# A nanobody against a phosphopantetheine-binding protein

The surface covered by this nanobody spanned a helical stretch of the target and the loop after it. The helical part displayed leucine, methionine and phenylalanine side chains beside several acidic ones, while the loop mixed hydrophobic and charged residues. The target was a phosphopantetheine-binding protein from Pseudomonadota, possibly a single domain of it.

Target sequence: METLELLQEFIKRRVPNPPENVTLESKLEEVGVDSLTLLDLMFDMEDKFGVRMPDDLPRPETVGELIEIFEKLKPADAAIPNE

Starting nanobody: QVQLQESGGGLVQAGGSLTLSCAVSGLLFIFFAMGWFRQAPGKEREFVAAIDARGRGTYYTDSVKGRFTISRDNAKNTVFLQMNSLKPEDTAVYYCAAQRVRRDDVGLGPEEFKYWGQGTQVTVSS

The two are predicted to dock like this:
Amino acid sequence: METLELLQEFIKRRVPNPPENVTLESKLEEVGVDSLTLLDLMFDMEDKFGVRMPDDLPRPETVGELIEIFEKLKPADAAIPNE
Amino acid sequence: QVQLQESGGGLVQAGGSLTLSCAVSGLLFIFFAMGWFRQAPGKEREFVAAIDARGRGTYYTDSVKGRFTISRDNAKNTVFLQMNSLKPEDTAVYYCAAQRVRRDDVGLGPEEFKYWGQGTQVTVSS
Repeated sequence: METLELLQEFIKRRVPNPPENVTLESKLEEVGVDSLTLLDLMFDMEDKFGVRMPDDLPRPETVGELIEIFEKLKPADAAIPNE
Repeated sequence: QVQLQESGGGLVQAGGSLTLSCAVSGLLFIFFAMGWFRQAPGKEREFVAAIDARGRGTYYTDSVKGRFTISRDNAKNTVFLQMNSLKPEDTAVYYCAAQRVRRDDVGLGPEEFKYWGQGTQVTVSS
């Protein structure tokens, strides 16, 4: 499952009135992802990927920034970073 | 460059109130449970209060229950300790501390907290 599709599914599950069009440029606050929802999403990703996020991650503000964090944490994607 | 910076300490008469603040930088604050500890001269550092990452679960040592309230502001990366009905026994250096959590789990011993502030003095005169 693509990371964006996974995130869209999580947003639909946790946000009562999710916007129909969630894109990489969407701001997390505009799609209904507050700090508690973000915390839940990040814990769910840690569990799904079997990883631990660094203590000093910058707080993401957009869907694209959140996906970048998740892509760096995915075991397969972590082996081929551009950074 | 993790930094926990306490403020709001001072001298207050018994029965008075103080609010301590702790500004946190260099961490993704929402991942951390926050705690307050205190240390009086010649004593071990002791747990005072903790708040989970969600801000829902709060924990207090028995001697401060009903008088102290811990809270957090995730937009400002700040944790607070409202101290009411202060007693001379509350005199101590108060430390802010951060614990990386994996869910809603919070350990209350000082060994559970990885990051610490430098402390702020609270003195309660009788």

Nothing was measured in the lab: every structure was predicted, and every outcome was a computed judgment of the interface. Numbering is sequential along each chain, with no antibody scheme applied. A script chose the changes, always in the binder, and made each variant from the running best.

In the starting model, the binder's CDR1 laid Leu28, Ile30 and Phe31 on the target's hydrophobic side chains. Arg54 in CDR2 paired with target Asp40, and CDR3 brought Arg100, Arg102, Arg103 and Lys114 up to other acidic residues.

## CDR1 and its neighbouring loops

L28H with R56G, compared with the starting design, produced looser predicted binding. Binder Leu28 had rested on target Met42, Leu57 and Arg59 and shared a backbone hydrogen bond with Asp55, whereas binder Arg56 had no stable contact. The variant could not be placed reliably, but a polar histidine may have suited that largely greasy site poorly.

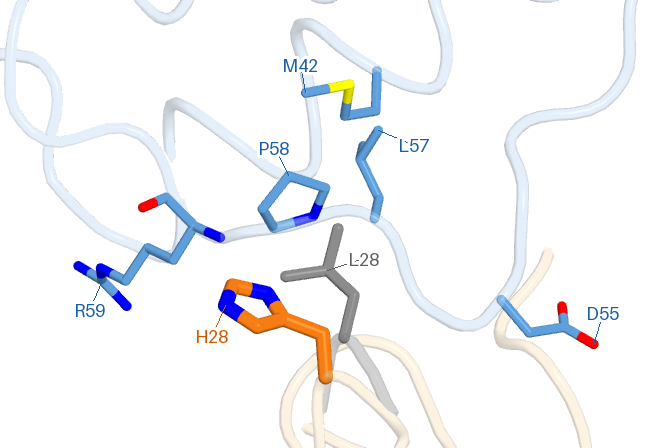
L28H near target Met42, Asp55, Leu57 and Arg59, with the old side chain in gray, the new one in orange and target residues in blue. The close-ups each come from a single predicted structure, whose polar contacts are dashed; the description keeps to bonds found in a majority of the models.

The F32V and R54L variant's engagement with the target likely faded. Binder Phe32 had leaned on target Asp55, and Arg54 had touched target Leu36 while forming a salt bridge with Asp40. Valine has less reach and leucine cannot pair with an acid, but without a dependable pose neither loss could be singled out.

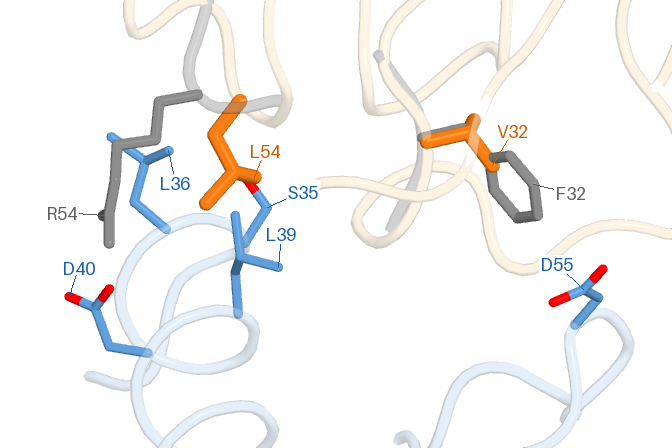
R54L and F32V, laid onto the earlier design's pose, with target Leu36, Leu39, Asp40 and Asp55.

In silico, L28Y, I30T, F31V and R102K together lowered affinity. They altered the binder's main hydrophobic contacts all at once, including Ile30 on target Leu38 and Leu39, and Phe31 on target Leu39, Met42, Phe43 and Met53. They also replaced the arginine paired with target Asp47. No trustworthy pose emerged, leaving the cause open.

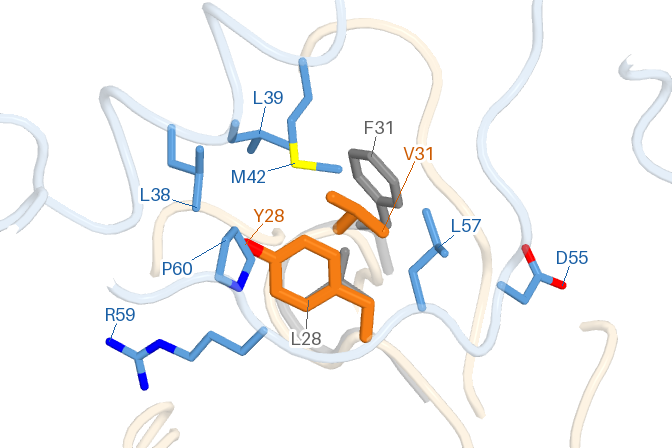
L28Y and F31V with target Leu38, Leu39, Met42, Leu57 and Arg59.

## The helical face around target Phe43

F31V with V101A produced tighter predicted binding and became the running best. Binder Val31 kept only target Leu39 of the phenylalanine's partners, and Ile30 slipped off that leucine. However, Ala101 settled against target Phe43, which the valine had only grazed, and binder Arg100 gained packing on target Met53. Smaller side chains may have let the loops seat differently, though the contacts did not clearly explain the gain.

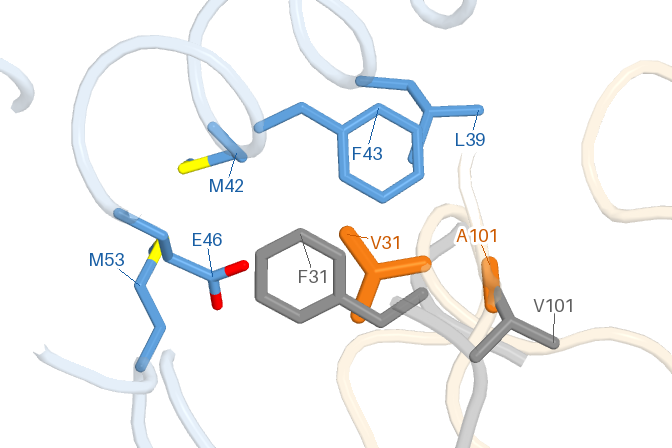
F31V and V101A with target Leu39, Met42, Phe43 and Met53.

With R54Y and R103H, engagement likely intensified, and both changes were carried forward. Binder Tyr54 traded the salt bridge to target Asp40 for a hydrogen bond and spread its ring over Leu39 and Phe43, a plausible fit where a hydrophobic patch meets an acid. His103 held no stable contact, giving up salt bridges to target Asp44 and Asp47 but also ending a like-charge approach to target Arg14. Binder Val31 now reached target Phe43 as Ala101 left it, and framework Asn74 hydrogen-bonded to target Ser35.

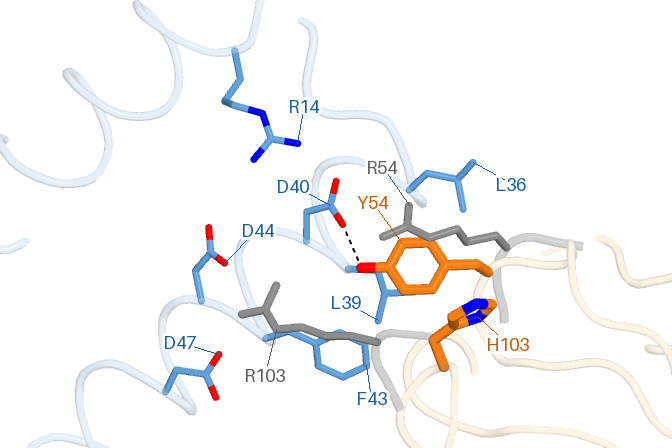
R54Y and R103H with target Arg14, Leu39, Asp40, Phe43, Asp44 and Asp47.

L28N with Y54R lowered computed affinity sharply. Binder Asn28 kept the backbone hydrogen bond to target Asp55 but lost the packing on Met42, Leu57 and Arg59. Arg54 recovered its salt bridge to target Asp40 without the tyrosine's packing. Polar bonds alone apparently could not make up for hydrophobic cover lost at both sites.

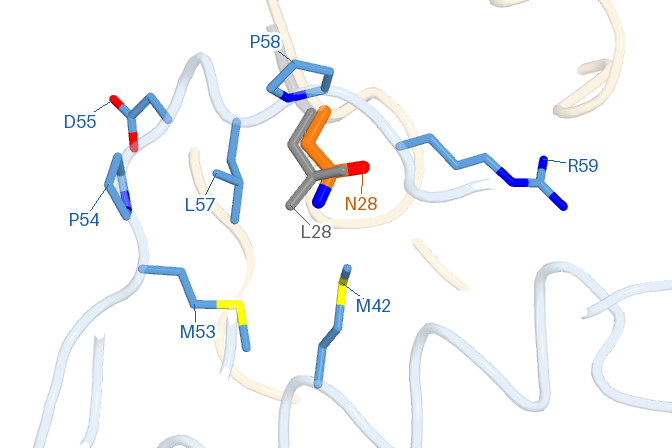
L28N with target Met42, Asp55, Leu57 and Arg59.

G26R with R102L, set against the running best, produced much looser predicted binding. Binder Arg26 only brushed target Asp55 and Asp56, as the glycine had. Arg102 had lain on target Phe43 and formed salt bridges with Glu46 and Asp47, all of which leucine lost. Removing a positive charge from this acidic stretch was the likelier cause, although replacing a flexible glycine could also have mattered.

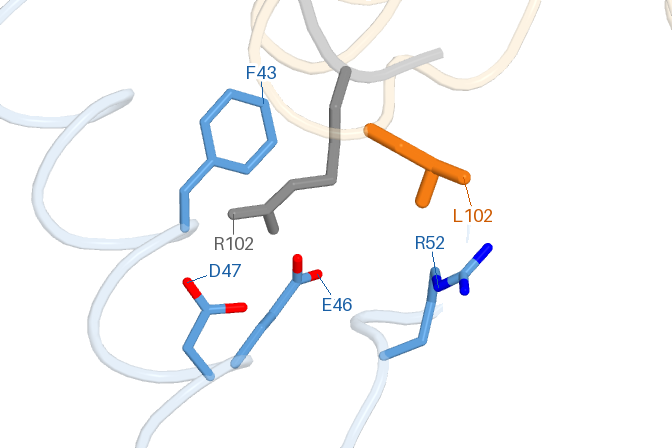
R102L with target Phe43, Glu46, Asp47 and Arg52.

## The hydrophobic strip from target Leu39 to Pro60

Engagement likely intensified in the variant carrying L28F, V31M, A53V and G57T, which became the running best. Binder Phe28 kept the leucine's contacts and extended to target Pro60. Met31 added target Met42 and Met53 to Leu39 and Phe43, while Val53 packed on Leu39 and Phe43 where alanine had scarcely reached. Binder Thr57 made no lasting contact. Fuller coverage of the hydrophobic surface probably explained the gain, but no single change could be credited.

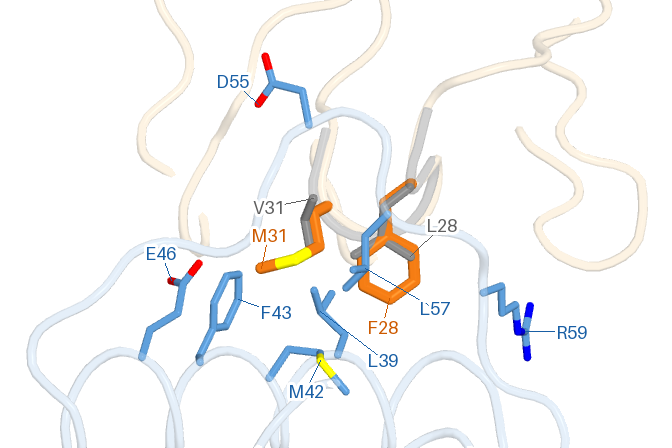
L28F and V31M with target Leu39, Met42, Phe43, Leu57 and Arg59.

In silico, F28W with R100F reduced affinity greatly. Binder Trp28 reached target Leu38 as well as the earlier packing partners, but lost the backbone hydrogen bond to Asp55. Phe100 lay against target Met53, Pro54 and Asp55, without the arginine's salt bridges to Glu46 and Asp55 or its hydrogen bond to the Met53 backbone. Binder Met31 also left target Phe43. Extra bulk seemed a poor exchange for those polar anchors.

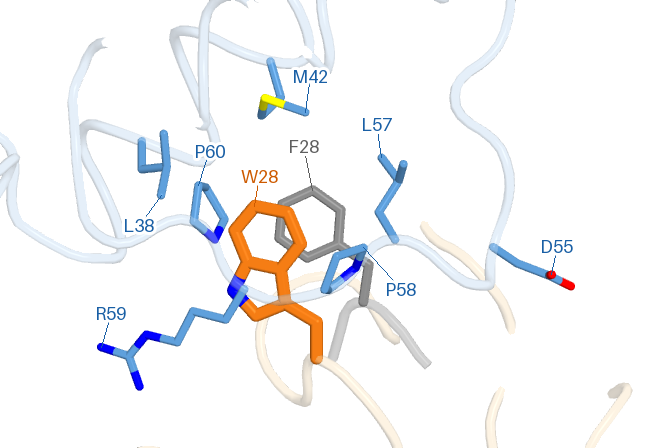
F28W with target Leu38, Met42, Asp55, Leu57, Arg59 and Pro60.

M31N with V53L produced far looser predicted binding. Binder Leu53 touched the same target residues as the valine, but Asn31 barely reached the hydrophobic cluster that methionine had filled, and Arg100 lost its packing on target Met53. This pointed to position 31, where a short amide would have found little to hydrogen-bond with.

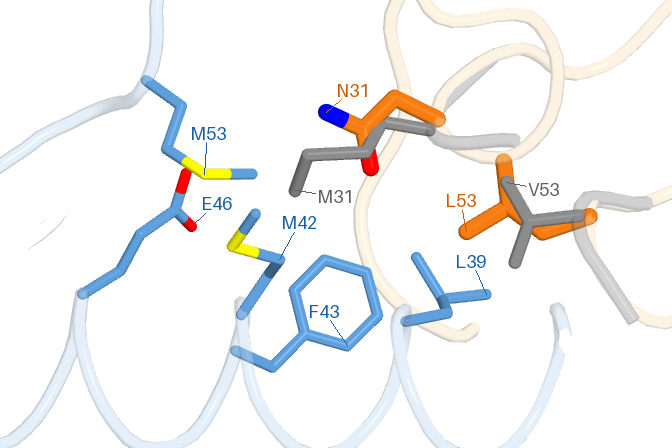
M31N and V53L with target Leu39, Met42, Phe43 and Met53.

The G26S and F28D variant's engagement likely faded a great deal. Binder Ser26 had no stable contact, and Asp28 retained only target Leu57, losing even the backbone bond to Asp55. Binder Leu27 also came away from target Asp55, and Asn74 lost its hydrogen bond to target Ser35. Burying a carboxylate is costly, which may have loosened this part of the interface.

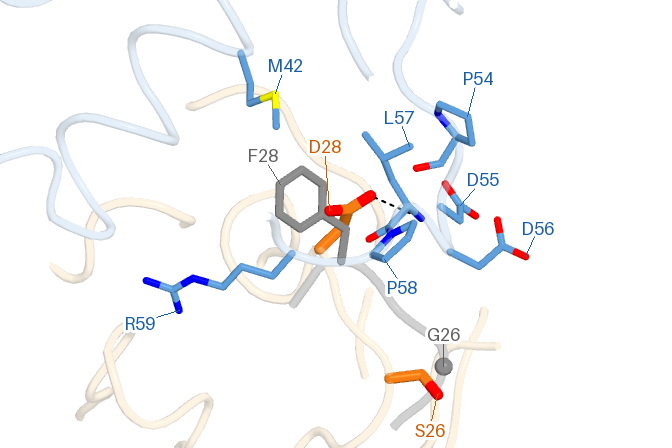
F28D and G26S with target Met42, Asp55, Asp56, Leu57 and Arg59.

## The Leu57 loop and the Asp40 edge

F28L, Y54R, E112D and F113Y together left computed affinity about the same, and the running best was retained. Binder Leu28 gave up target Met42 and Pro60 but held Leu57, Arg59 and the backbone bond to Asp55. Arg54 packed on target Leu36 and Leu39 and paired with Asp40, while binder positions 112 and 113 stayed out of steady contact. Both leucine at 28 and arginine at 54 thus appeared tolerable here.

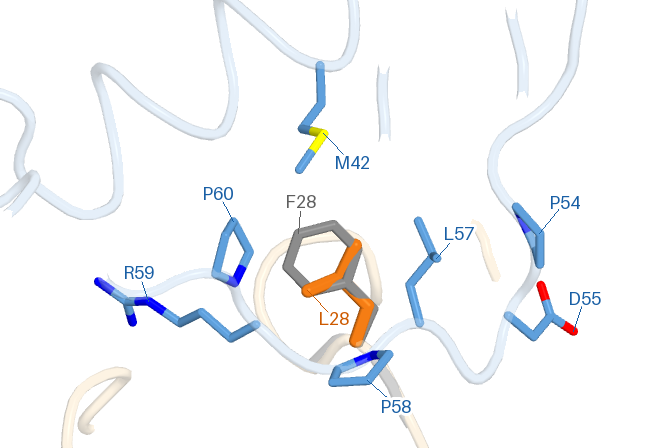
F28L with target Met42, Asp55, Leu57, Arg59 and Pro60.

F28N, M31L, Y54R and H103Y, compared with the running best, produced looser predicted binding. Binder Asn28 added a hydrogen bond to the backbone of target Leu57 but lost Met42, Arg59 and Pro60. Leu31 kept only target Met53, so being hydrophobic did not guarantee methionine's fit. Arg54 again paired with target Asp40, and Tyr103 touched target Phe43, as His103 did in the running best. Thinner CDR1 packing was the most plausible cause.

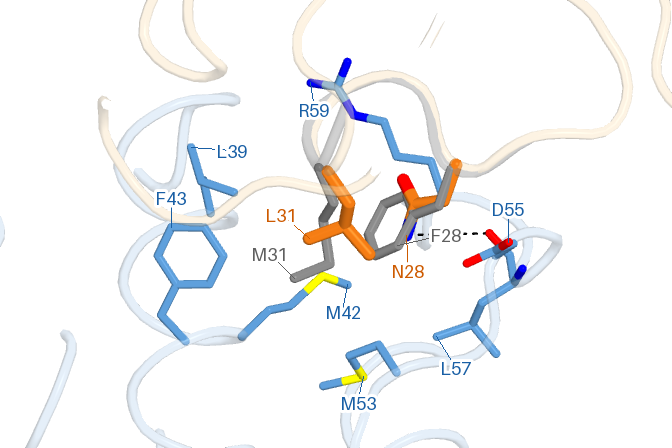
F28N and M31L with target Leu39, Met42, Phe43, Met53, Leu57 and Arg59.

With F28L and Y54E, engagement likely remained steady, and neither change was kept. Binder Leu28 again held target Leu57, Arg59 and the Asp55 backbone. Glu54 packed on target Leu36 and Leu39 while sitting close to the like charge of Asp40. The contacts did not explain why that repulsion cost so little, but they suggested that a favorable bond to Asp40 was dispensable here.

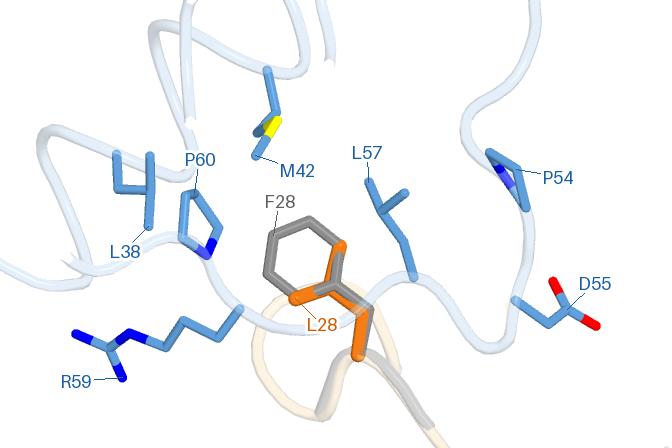
F28L with target Leu38, Met42, Asp55, Leu57 and Arg59.

In silico, I30D with Y54R lowered affinity. Binder Asp30 exchanged packing on target Leu38 and Leu39 for a hydrogen bond to Ser35 and a salt bridge with Arg59, and binder Asn74 lost its backbone hydrogen bond with that arginine. Arg54 made the same contacts as in the earlier neutral variant, so suspicion fell on position 30. Exposed polar bonds compete with water and may have repaid less than the leucine packing had.

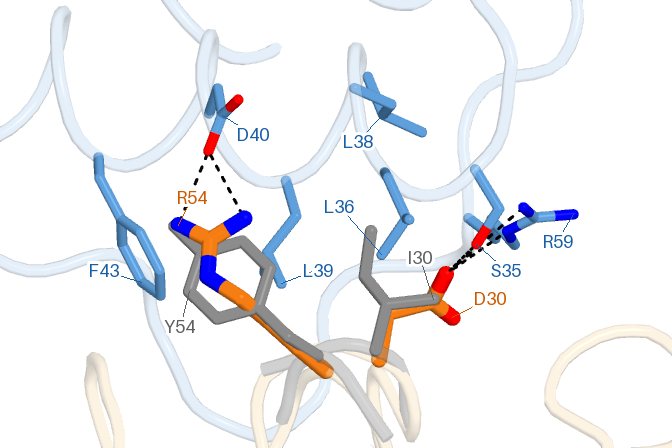
Y54R and I30D with target Ser35, Leu38, Leu39, Asp40 and Arg59.

## CDR1 along the target's Asp55 loop

L27R, F28T, I30F and Y115H produced much looser predicted binding. Binder Arg27 moved from target Asp55 to Arg59 and Glu61, Thr28 touched only target Asp56, and Phe30 spread onto target Met42 and Arg59. His115 preserved the tyrosine's contacts with target Asp55, but binder Asn74 lost its hold on the target. CDR1 appeared to have shifted, with its new contacts failing to replace the anchor at position 28.

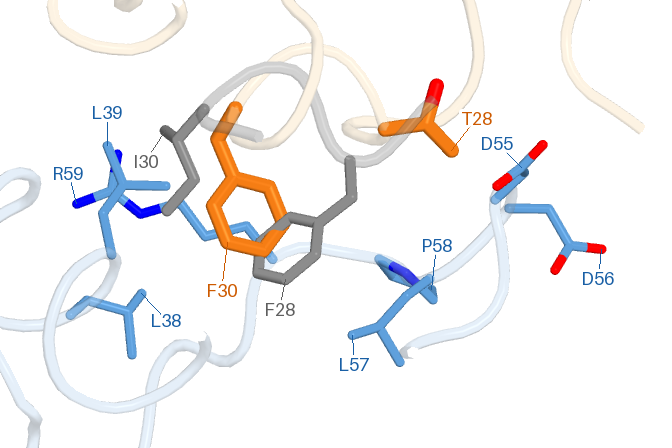
F28T and I30F with target Leu38, Leu39, Asp55, Asp56, Leu57 and Arg59.

The F28E and Y54E variant's engagement likely fell steeply, and no reliable pose was found. It differed from the neutral F28L and Y54E variant only at binder position 28, so glutamate in place of leucine accounted for the gap between them. The site formed by target Met42 and Leu57 probably accommodated a negative charge badly, even with Arg59 nearby.

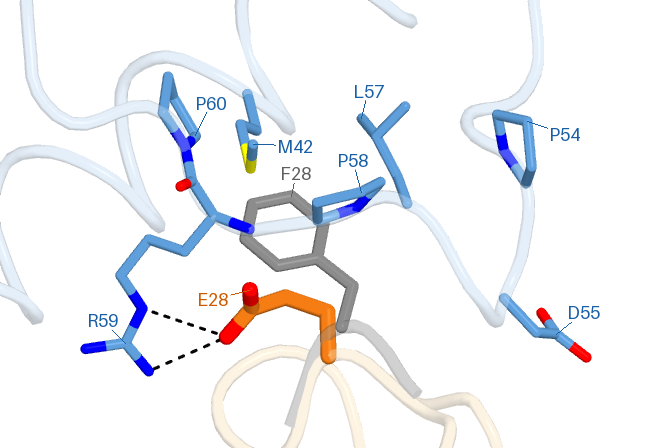
F28E with target Met42, Asp55, Leu57, Arg59 and Pro60.

L27I with M31H lowered computed affinity by a wide margin. Binder Ile27 still rested on target Asp55. His31 kept target Met42 and Met53 but lost Leu39 and Phe43, and binder Arg100 again lost its packing on Met53. As with asparagine, a polar side chain at position 31 was the likelier source of the drop.

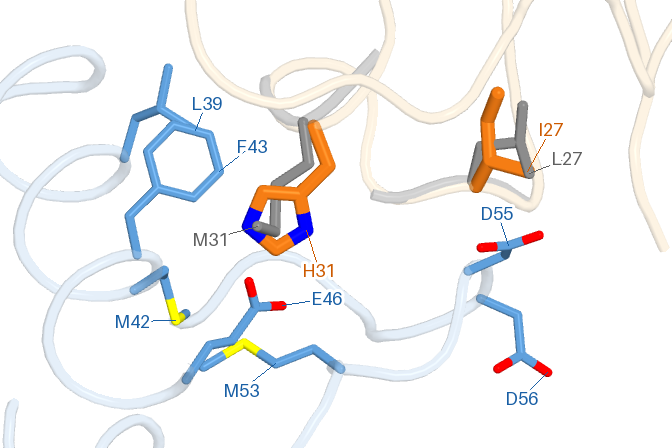
M31H and L27I with target Leu39, Met42, Phe43, Met53 and Asp55.

## The complex as a whole

The best design overall was the one made by L28F, V31M, A53V and G57T. Relative to the start, it carried L28F, F31M, A53V, R54Y, G57T, V101A and R103H. Its predicted binding was far better than the starting design's, although the modelled interface was only moderately confident.

Final nanobody: QVQLQESGGGLVQAGGSLTLSCAVSGLFFIMFAMGWFRQAPGKEREFVAAIDVYGRTTYYTDSVKGRFTISRDNAKNTVFLQMNSLKPEDTAVYYCAAQRARHDDVGLGPEEFKYWGQGTQVTVSS

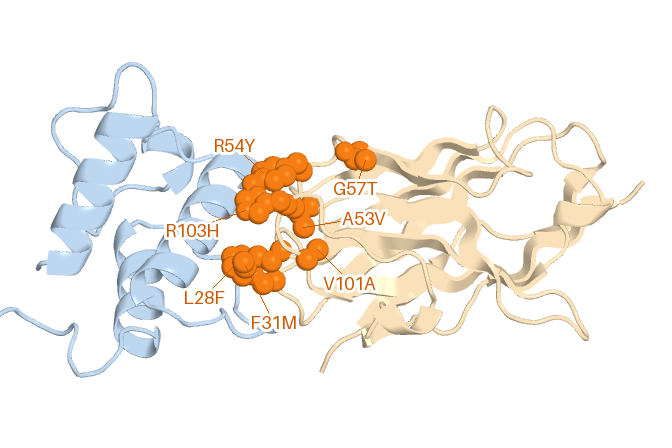
The whole final complex, with the target in pale blue, the binder in pale orange and the side chains that differ from the start as orange spheres.

## What the target wants from a binder

The predictions favored hydrophobic cover from CDR1. At binder position 28, phenylalanine or leucine sat against target Leu57 and Arg59 while preserving the backbone bond to Asp55. Isoleucine at 30 covered target Leu38 and Leu39. Methionine at 31 spanned target Leu39, Met42, Phe43 and Met53, though valine there had also featured in an improvement. In CDR2, Val53 and Tyr54 extended this cover, and position 54 tolerated arginine or glutamate in variants that still packed it on target Leu39.

Beside that core, the predictions favored keeping binder Arg100 and Arg102 against target Glu46, Asp47 and Asp55, with Lys114 and Tyr115 also meeting Asp55. Not every salt bridge was needed, since those of binder Arg103 disappeared in an improved variant.

The changes to avoid, judging from variants that each carried several, were polar or acidic side chains at binder positions 28, 30 and 31, and hydrophobic replacements for Arg100 or Arg102. Added bulk was no sure gain either, as variants with tryptophan at 28 or phenylalanine at 30 had much weaker predicted binding.